# Interface mutations in a minibinder designed against CinA

The target was damage-inducible protein CinA from Pseudomonadota.

Target sequence: MSSHLNLTLAAKNLGHFLNTTHMRLVTAESCTGGWLGQCITDISGSSAWYDRGFITYSNAAKTDMLQVQAETIERFGAVSAEVARQMTQGALQNSLADYAIAITGVAGPTGGTTEKPVGTVYIAWQKRTQLAHVTLEYFIGNRQEIRQQAVYTALNLIPAELSAIKSA

Starting binder sequence: MTREEAIALMREFAQIRKPGELPRMQKYASGLMRYYLKNGASDPELARAYERFAEQFERLLDEDEARQ

All structures and binding effects described here were predicted by computation, and none was measured.

## Binder helices 2 and 3 along the target's N-terminal region

Judged against the starting design, the p.Glu58Thr variant had a far looser predicted hold on the target. Glu58, in binder helix 3, had hydrogen-bonded to target Asn6, rested against Leu9 and Lys12, and formed a salt bridge with that lysine. The variant could not be placed reliably, perhaps because threonine lacks both the charge and the reach of glutamate.

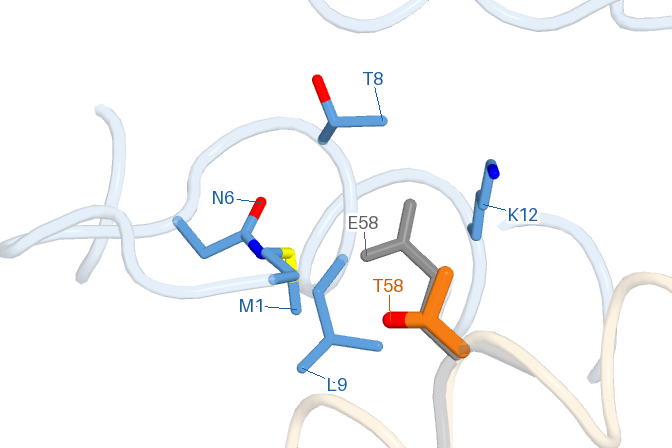
Binder p.Glu58Thr overlaid on the earlier pose, with the old side chain in gray, the new one in orange, and target residues including Asn6, Leu9 and Lys12 in blue. Each close-up shows one of several predicted models, with close polar atoms joined by dashes; the text goes by what most predictions agree on, which may be fewer bonds.

With p.Gln26Ala and p.Phe57Tyr in place, the binder was predicted to bind better, and this variant became the incumbent. In helix 2, alanine gave up the glutamine's hydrogen bonds to target Asn13 and His16 and only grazed the surface. In helix 3, tyrosine kept the ring's packing against target Leu9 and Asn13 and added a hydrogen bond to Asn13. Binder Leu61 lost contact with that asparagine, and binder Asp64 lost its hydrogen bond to target His16. The tyrosine may have compensated, but neither mutation was tested alone.

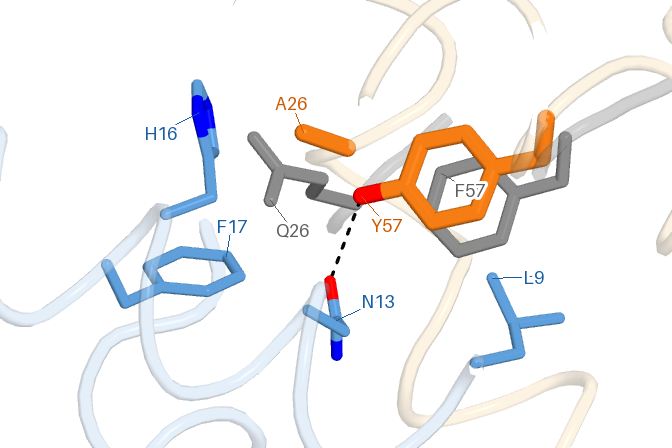
Binder p.Gln26Ala and p.Phe57Tyr beside target Leu9, Asn13, His16 and Phe17.

The complex bearing p.Met33Glu and p.Asp62Trp was predicted to be far looser than the incumbent's, and no dependable arrangement emerged. Met33 in helix 2 had lain against target Leu9, Asn13 and Asn156, while Asp62 in helix 3 had paired with target Lys12. Burying a carboxylate, removing a salt bridge, or both could have been responsible.

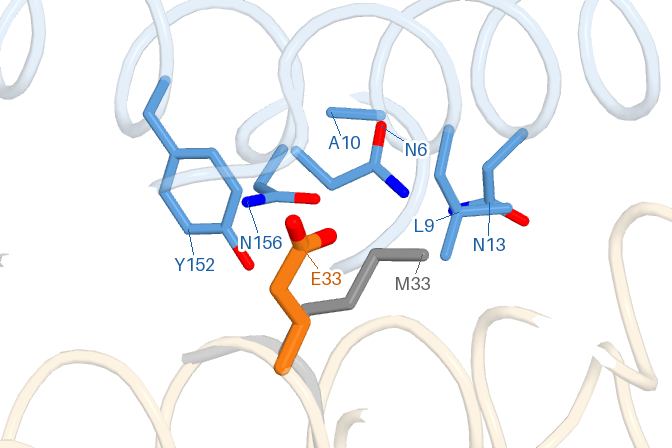
Binder p.Met33Glu overlaid on the earlier pose, near target Leu9, Asn13, Tyr152 and Asn156.

In short, p.Leu61Gln gave much worse predicted binding. Leu61 in helix 3 had nestled against target Lys12 and His16, and the variant had no reliable binding geometry. Lysine's methylene chain and histidine's ring both offer surfaces for nonpolar packing, which an amide probably suited less well.

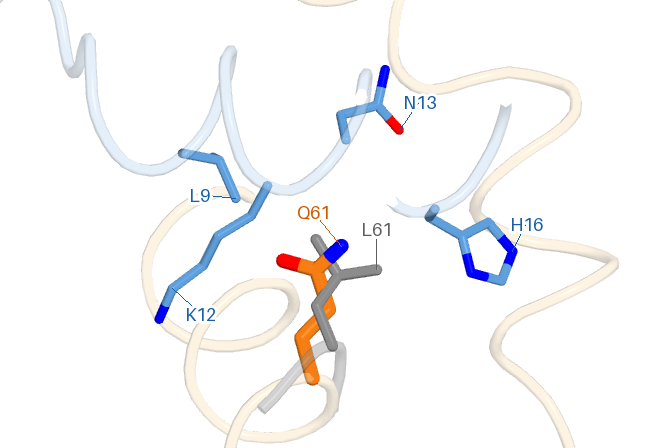
Binder p.Leu61Gln with target Leu9, Lys12, Asn13 and His16.

By the model's reckoning, the p.Glu58Phe variant was a far weaker binder than the incumbent. Its position on the target was uncertain. An aromatic ring could in principle cover target Leu9, but it could not reproduce the glutamate's salt bridge to Lys12 or hydrogen bond to Asn6, which suggested that packing alone was insufficient here.

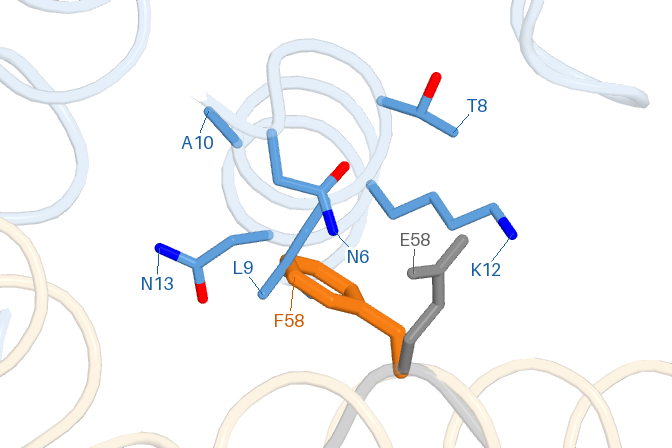
Binder p.Glu58Phe overlaid on the earlier pose, near target Asn6, Leu9 and Lys12.

Relative to the incumbent, the variant carrying p.Glu58Lys and p.Asp64Glu had a much looser modelled grip. Lys58 still touched target Lys12, but the salt bridge and the contacts with target Asn6 and Leu9 disappeared. Farther along helix 3, Asp64 had only brushed target His16, and Glu64 made no lasting contact. Binder Glu65 gained a salt bridge to target Lys12 without rescuing the variant. Repulsion between the lysines was a plausible cause, although the mutations were not separated.

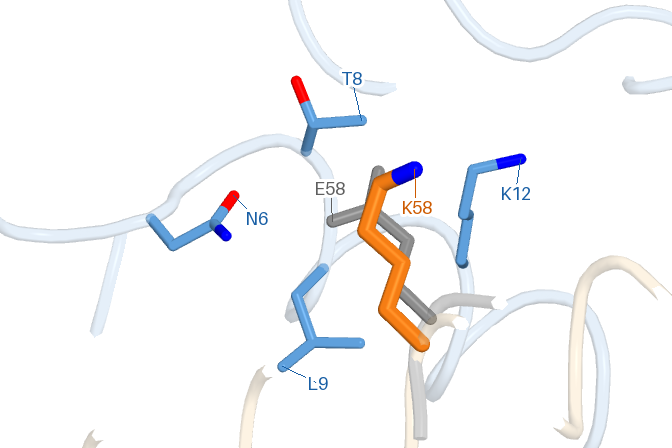
Binder p.Glu58Lys with target Asn6, Thr8, Leu9 and Lys12.

With p.Leu61Phe in place, the binder was expected to bind far worse. The ring reached target Leu9 and Asn13 in addition to Lys12 and His16. However, binder Leu22 lost its contact with target His16, and binder Met33 exchanged target Asn13 for Ala10. The larger side chain may have won its extra contacts at the expense of the surrounding fit.

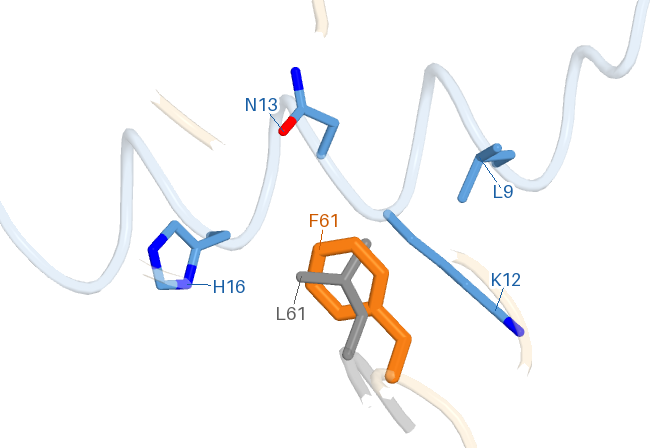
Binder p.Leu61Phe against target Leu9, Lys12, Asn13 and His16.

## Binder helix 2 and the two target helices

The modelled complex containing p.Leu22Asn was far looser than the incumbent's. Leu22 in helix 2 had leaned on target His16, whereas asparagine found no steady partner. The binder shifted, and its Ser30 and Met33 lost their respective hydrogen bond and packing with target Asn13, while its Glu58 stopped packing against target Lys12. This small nonpolar contact therefore seemed to help position both helices.

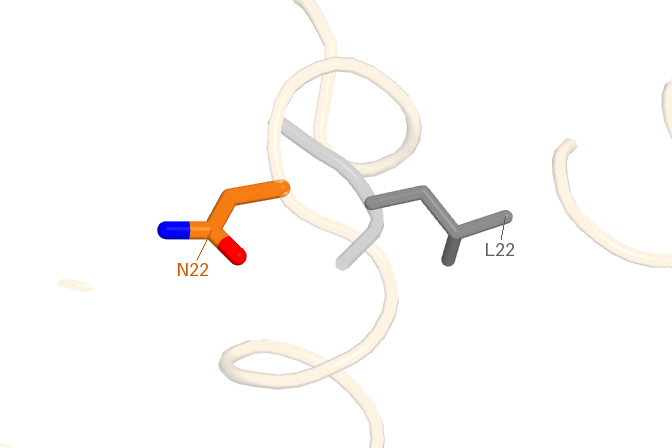
Binder p.Leu22Asn, with the earlier binder superimposed on the new pose.

In brief, p.Ala26Gln with p.Met33Ile gave much worse computed binding. The restored glutamine hydrogen-bonded to target His16 and packed against His16 and Phe17. Ile33, however, touched only target Tyr152, losing methionine's packing with Leu9, Asn13 and Asn156 and the backbone hydrogen bond to Tyr152. Binder Leu37 also parted from target Leu5. The shorter, branched isoleucine was the likelier culprit, though its effect was not isolated.

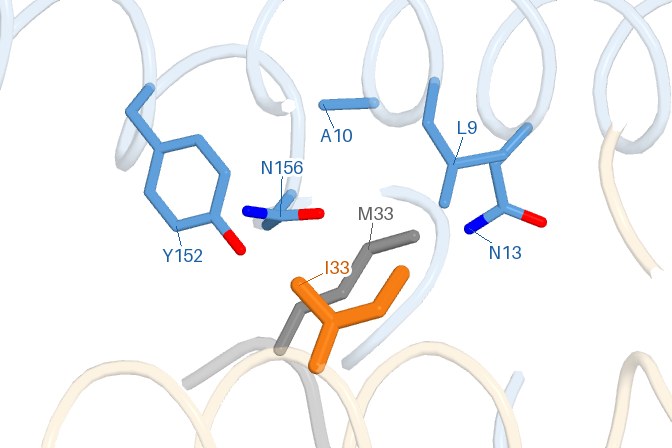
Binder p.Met33Ile among target Leu9, Ala10, Asn13, Tyr152 and Asn156.

The model rated the p.Ser30Thr variant a far weaker binder than the incumbent. Ser30 in helix 2 had hydrogen-bonded to target Asn13 while fitting against Pro159 and Ala160. Threonine retains a hydroxyl, yet no trustworthy placement was found, suggesting that this site tolerated a branch at the β-carbon poorly.

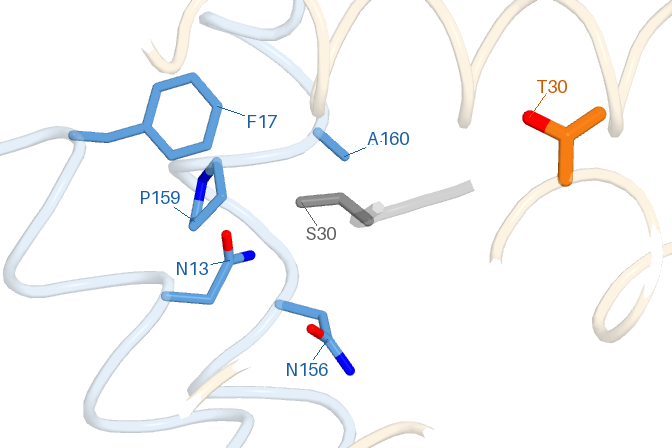
Binder p.Ser30Thr overlaid on the earlier pose, near target Asn13, Pro159 and Ala160.

Judged against the incumbent, the p.Leu37Gln variant had a firmer predicted hold, and the mutation was carried forward. At this helix 2 position, glutamine preserved leucine's packing against target Leu5 and Tyr152 and added a hydrogen bond to Thr153. Its methylenes apparently supplied enough nonpolar surface while its amide reached a polar partner.

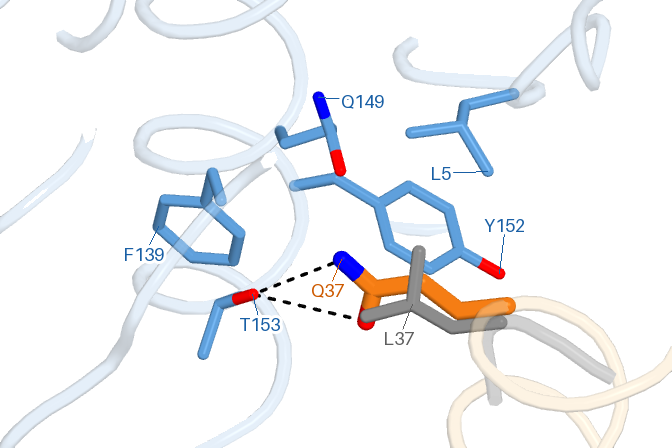
Binder p.Leu37Gln with target Leu5, Gln149, Tyr152 and Thr153.

## Contacts around target Lys12, Asn13 and Tyr152

With p.Leu61Trp in place, the binder was predicted to bind far worse than the new incumbent. Tryptophan contacted target Lys12 and His16 as leucine had, and binder Glu58 regained a hydrogen bond to target Asn6 that the incumbent lacked. However, binder Leu22 left target His16, and target Asn13 lost both its hydrogen bond with binder Ser30 and its packing with binder Tyr57. As with phenylalanine, aromatic bulk appeared to unsettle neighbouring contacts.

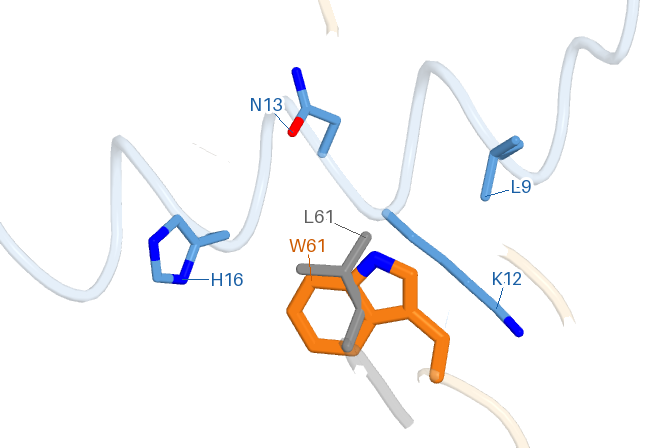
Binder p.Leu61Trp beside target Leu9, Lys12, Asn13 and His16.

The complex bearing p.Ser30Asp was computed to be much looser than the incumbent's. Aspartate stayed against target Pro159 and Ala160 but hydrogen-bonded to Ser163 instead of Asn13, and binder Tyr36 gained contact with target His4. The cost of stripping water from a carboxylate in this confined site may have outweighed the new contacts.

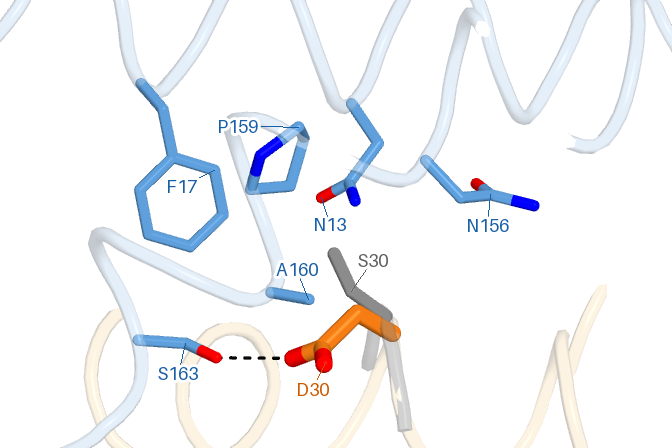
Binder p.Ser30Asp with target Asn13, Pro159, Ala160 and Ser163.

Put briefly, p.Leu22Gln with p.Gln37Asn gave far worse predicted binding. Gln22 merely skimmed target His16, where leucine had packed. Asn37, one methylene shorter than glutamine, kept target Tyr152 but reached neither Leu5 nor Thr153. Binder Met33 also lost its backbone hydrogen bond to target Tyr152 and its packing against Asn156. Both mutations removed contacts, so either could have contributed.

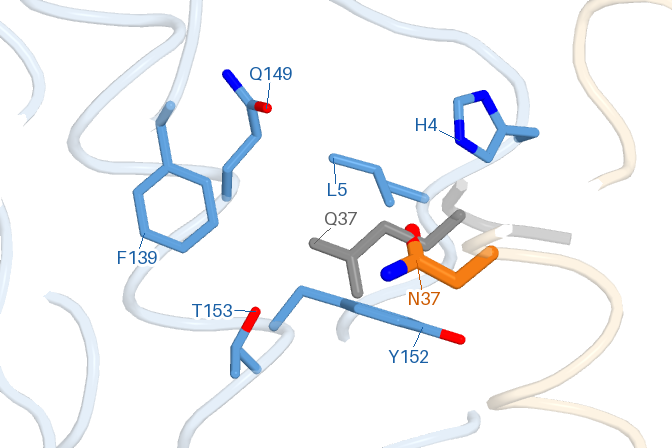
Binder p.Gln37Asn near target Leu5, Tyr152 and Thr153.

By the model's estimate, the p.Glu58Asp variant was a weaker binder than the incumbent, though the decline was not as severe as in the other variants at this position. Aspartate kept the salt bridge to target Lys12 and the contact with Leu9, but no longer packed along the lysine. Binder Tyr57 also lost target Leu9. New contacts from binder Met1 to target Ile165, and from binder Lys27 and Tyr28 to target Ala164, did not make up the difference. Charge thus seemed to account for part of glutamate's value, with length also mattering.

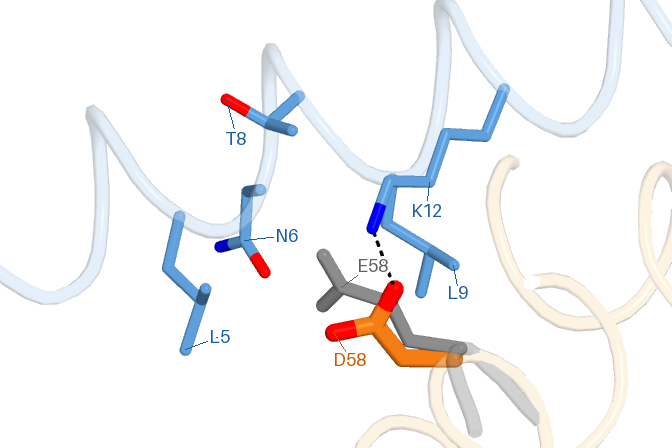
Binder p.Glu58Asp beside target Asn6, Leu9 and Lys12.

## The surface around target His16 and Phe17

Compared with the incumbent, the p.Ser30Pro variant had a firmer modelled hold, and it became the new incumbent. Proline gave up the hydrogen bond to target Asn13, kept Pro159 and Ala160, and added packing against Phe17 and Ser163 and a backbone hydrogen bond to Asn156. Binder Tyr36 gained target His4, while binder Met33 lost target Asn13 and Asn156. Proline often destabilizes helices, but here its compact nonpolar ring appeared to suit the target surface.

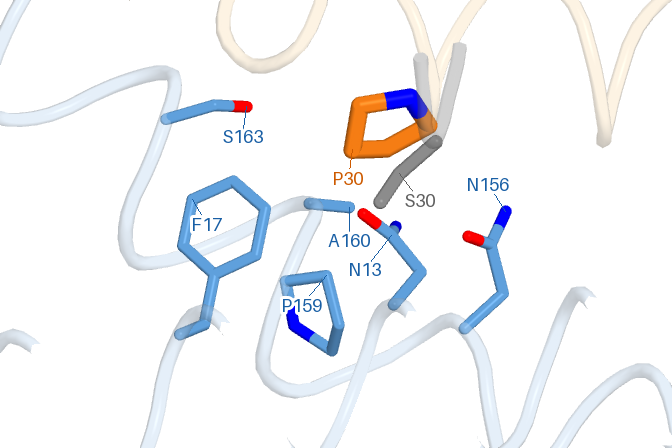
Binder p.Ser30Pro among target Phe17, Asn156, Pro159, Ala160 and Ser163.

With p.Pro30Ile in place, the binder was expected to bind much worse. Isoleucine lay against target Asn156, Pro159 and Ala160, but lost Phe17, Ser163 and the backbone hydrogen bond. Together with the threonine result, this suggested that β-branching was unwelcome and that hydrophobicity alone could not replace proline's shape.

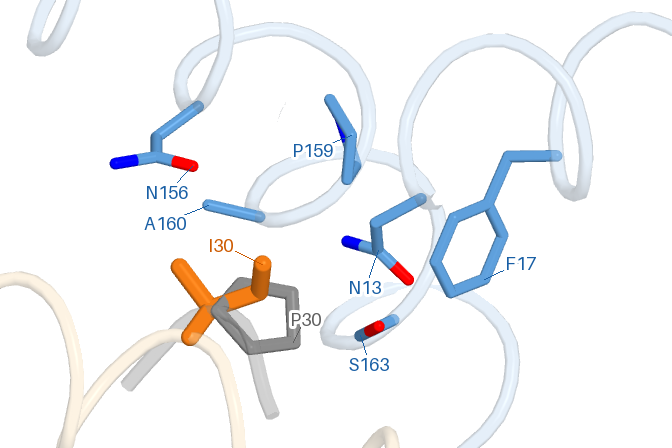
Binder p.Pro30Ile with target Phe17, Asn156, Pro159, Ala160 and Ser163.

The complex containing p.Leu61Glu and p.Glu65Thr was predicted to be far looser than the incumbent's, with no credible binding arrangement. Leu61 had packed against target Lys12, Asn13 and His16, whereas Glu65, near the end of helix 3, had made only glancing contact with target Asn19 and Ser44. Loss of the leucine was the more plausible cause, given the earlier glutamine result, but a contribution from position 65 could not be excluded.

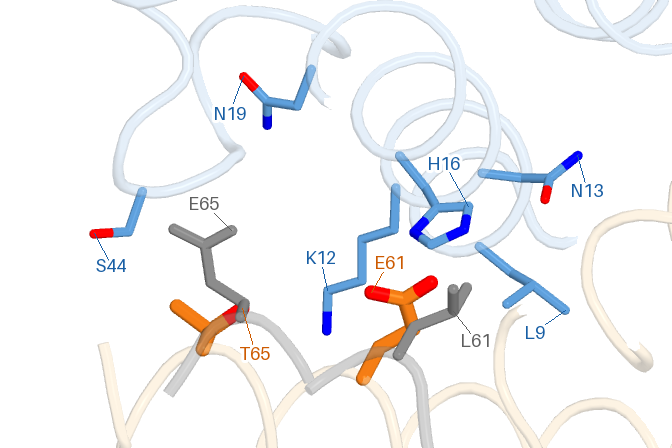
Binder p.Leu61Glu and p.Glu65Thr near target Lys12, Asn13, His16, Asn19 and Ser44.

## The interface as a whole

The best design combined p.Gln26Ala, p.Ser30Pro, p.Leu37Gln and p.Phe57Tyr. It was predicted to bind far better than the starting design, and its interface was modelled with confidence.

Final binder sequence: MTREEAIALMREFAQIRKPGELPRMAKYAPGLMRYYQKNGASDPELARAYERFAEQYERLLDEDEARQ

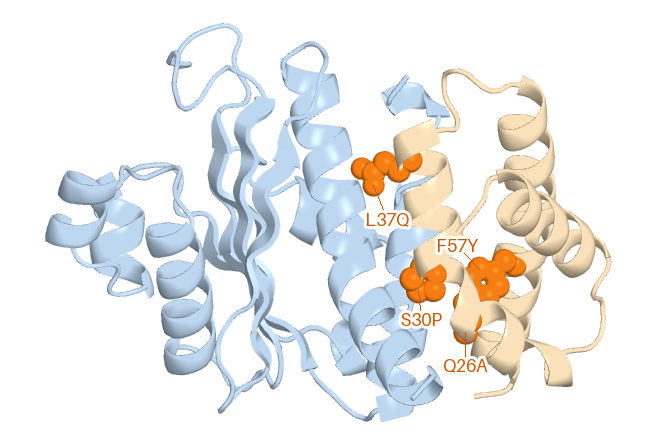
The final complex, with the target in pale blue, the binder in pale orange, and side chains that differ from the start as orange spheres.

On binder helix 2, the predictions favored leucine at position 22 against target His16, and a compact, uncharged residue at 30, preferably proline, against target Phe17, Pro159 and Ala160. At 37 they favored glutamine, long enough to pack against target Leu5 and Tyr152 while bonding to Thr153. Flexible, nonpolar Met33 spanned target Leu9, Ala10 and Tyr152, although it was only replaced alongside other mutations.

On helix 3, they favored glutamate at 58, whose charge and length suited target Lys12, and a medium-sized aliphatic residue, leucine, at 61. Tyr57, hydrogen-bonded to target Asn13, was favored jointly with a small Ala26 on helix 2. Salt bridges from binder Arg34 to target Glu137 and from binder Asp62 to target Lys12 were present in the final model, but their individual value was not established.

The predictions argued against β-branched or acidic residues at 30, polar or bulky aromatic residues at 61, polar amides at 22, and shortening, neutralizing or reversing the charge of Glu58. Extra contacts alone did not ensure better predicted binding, which appeared to depend on matching each side chain's size and polarity to its site.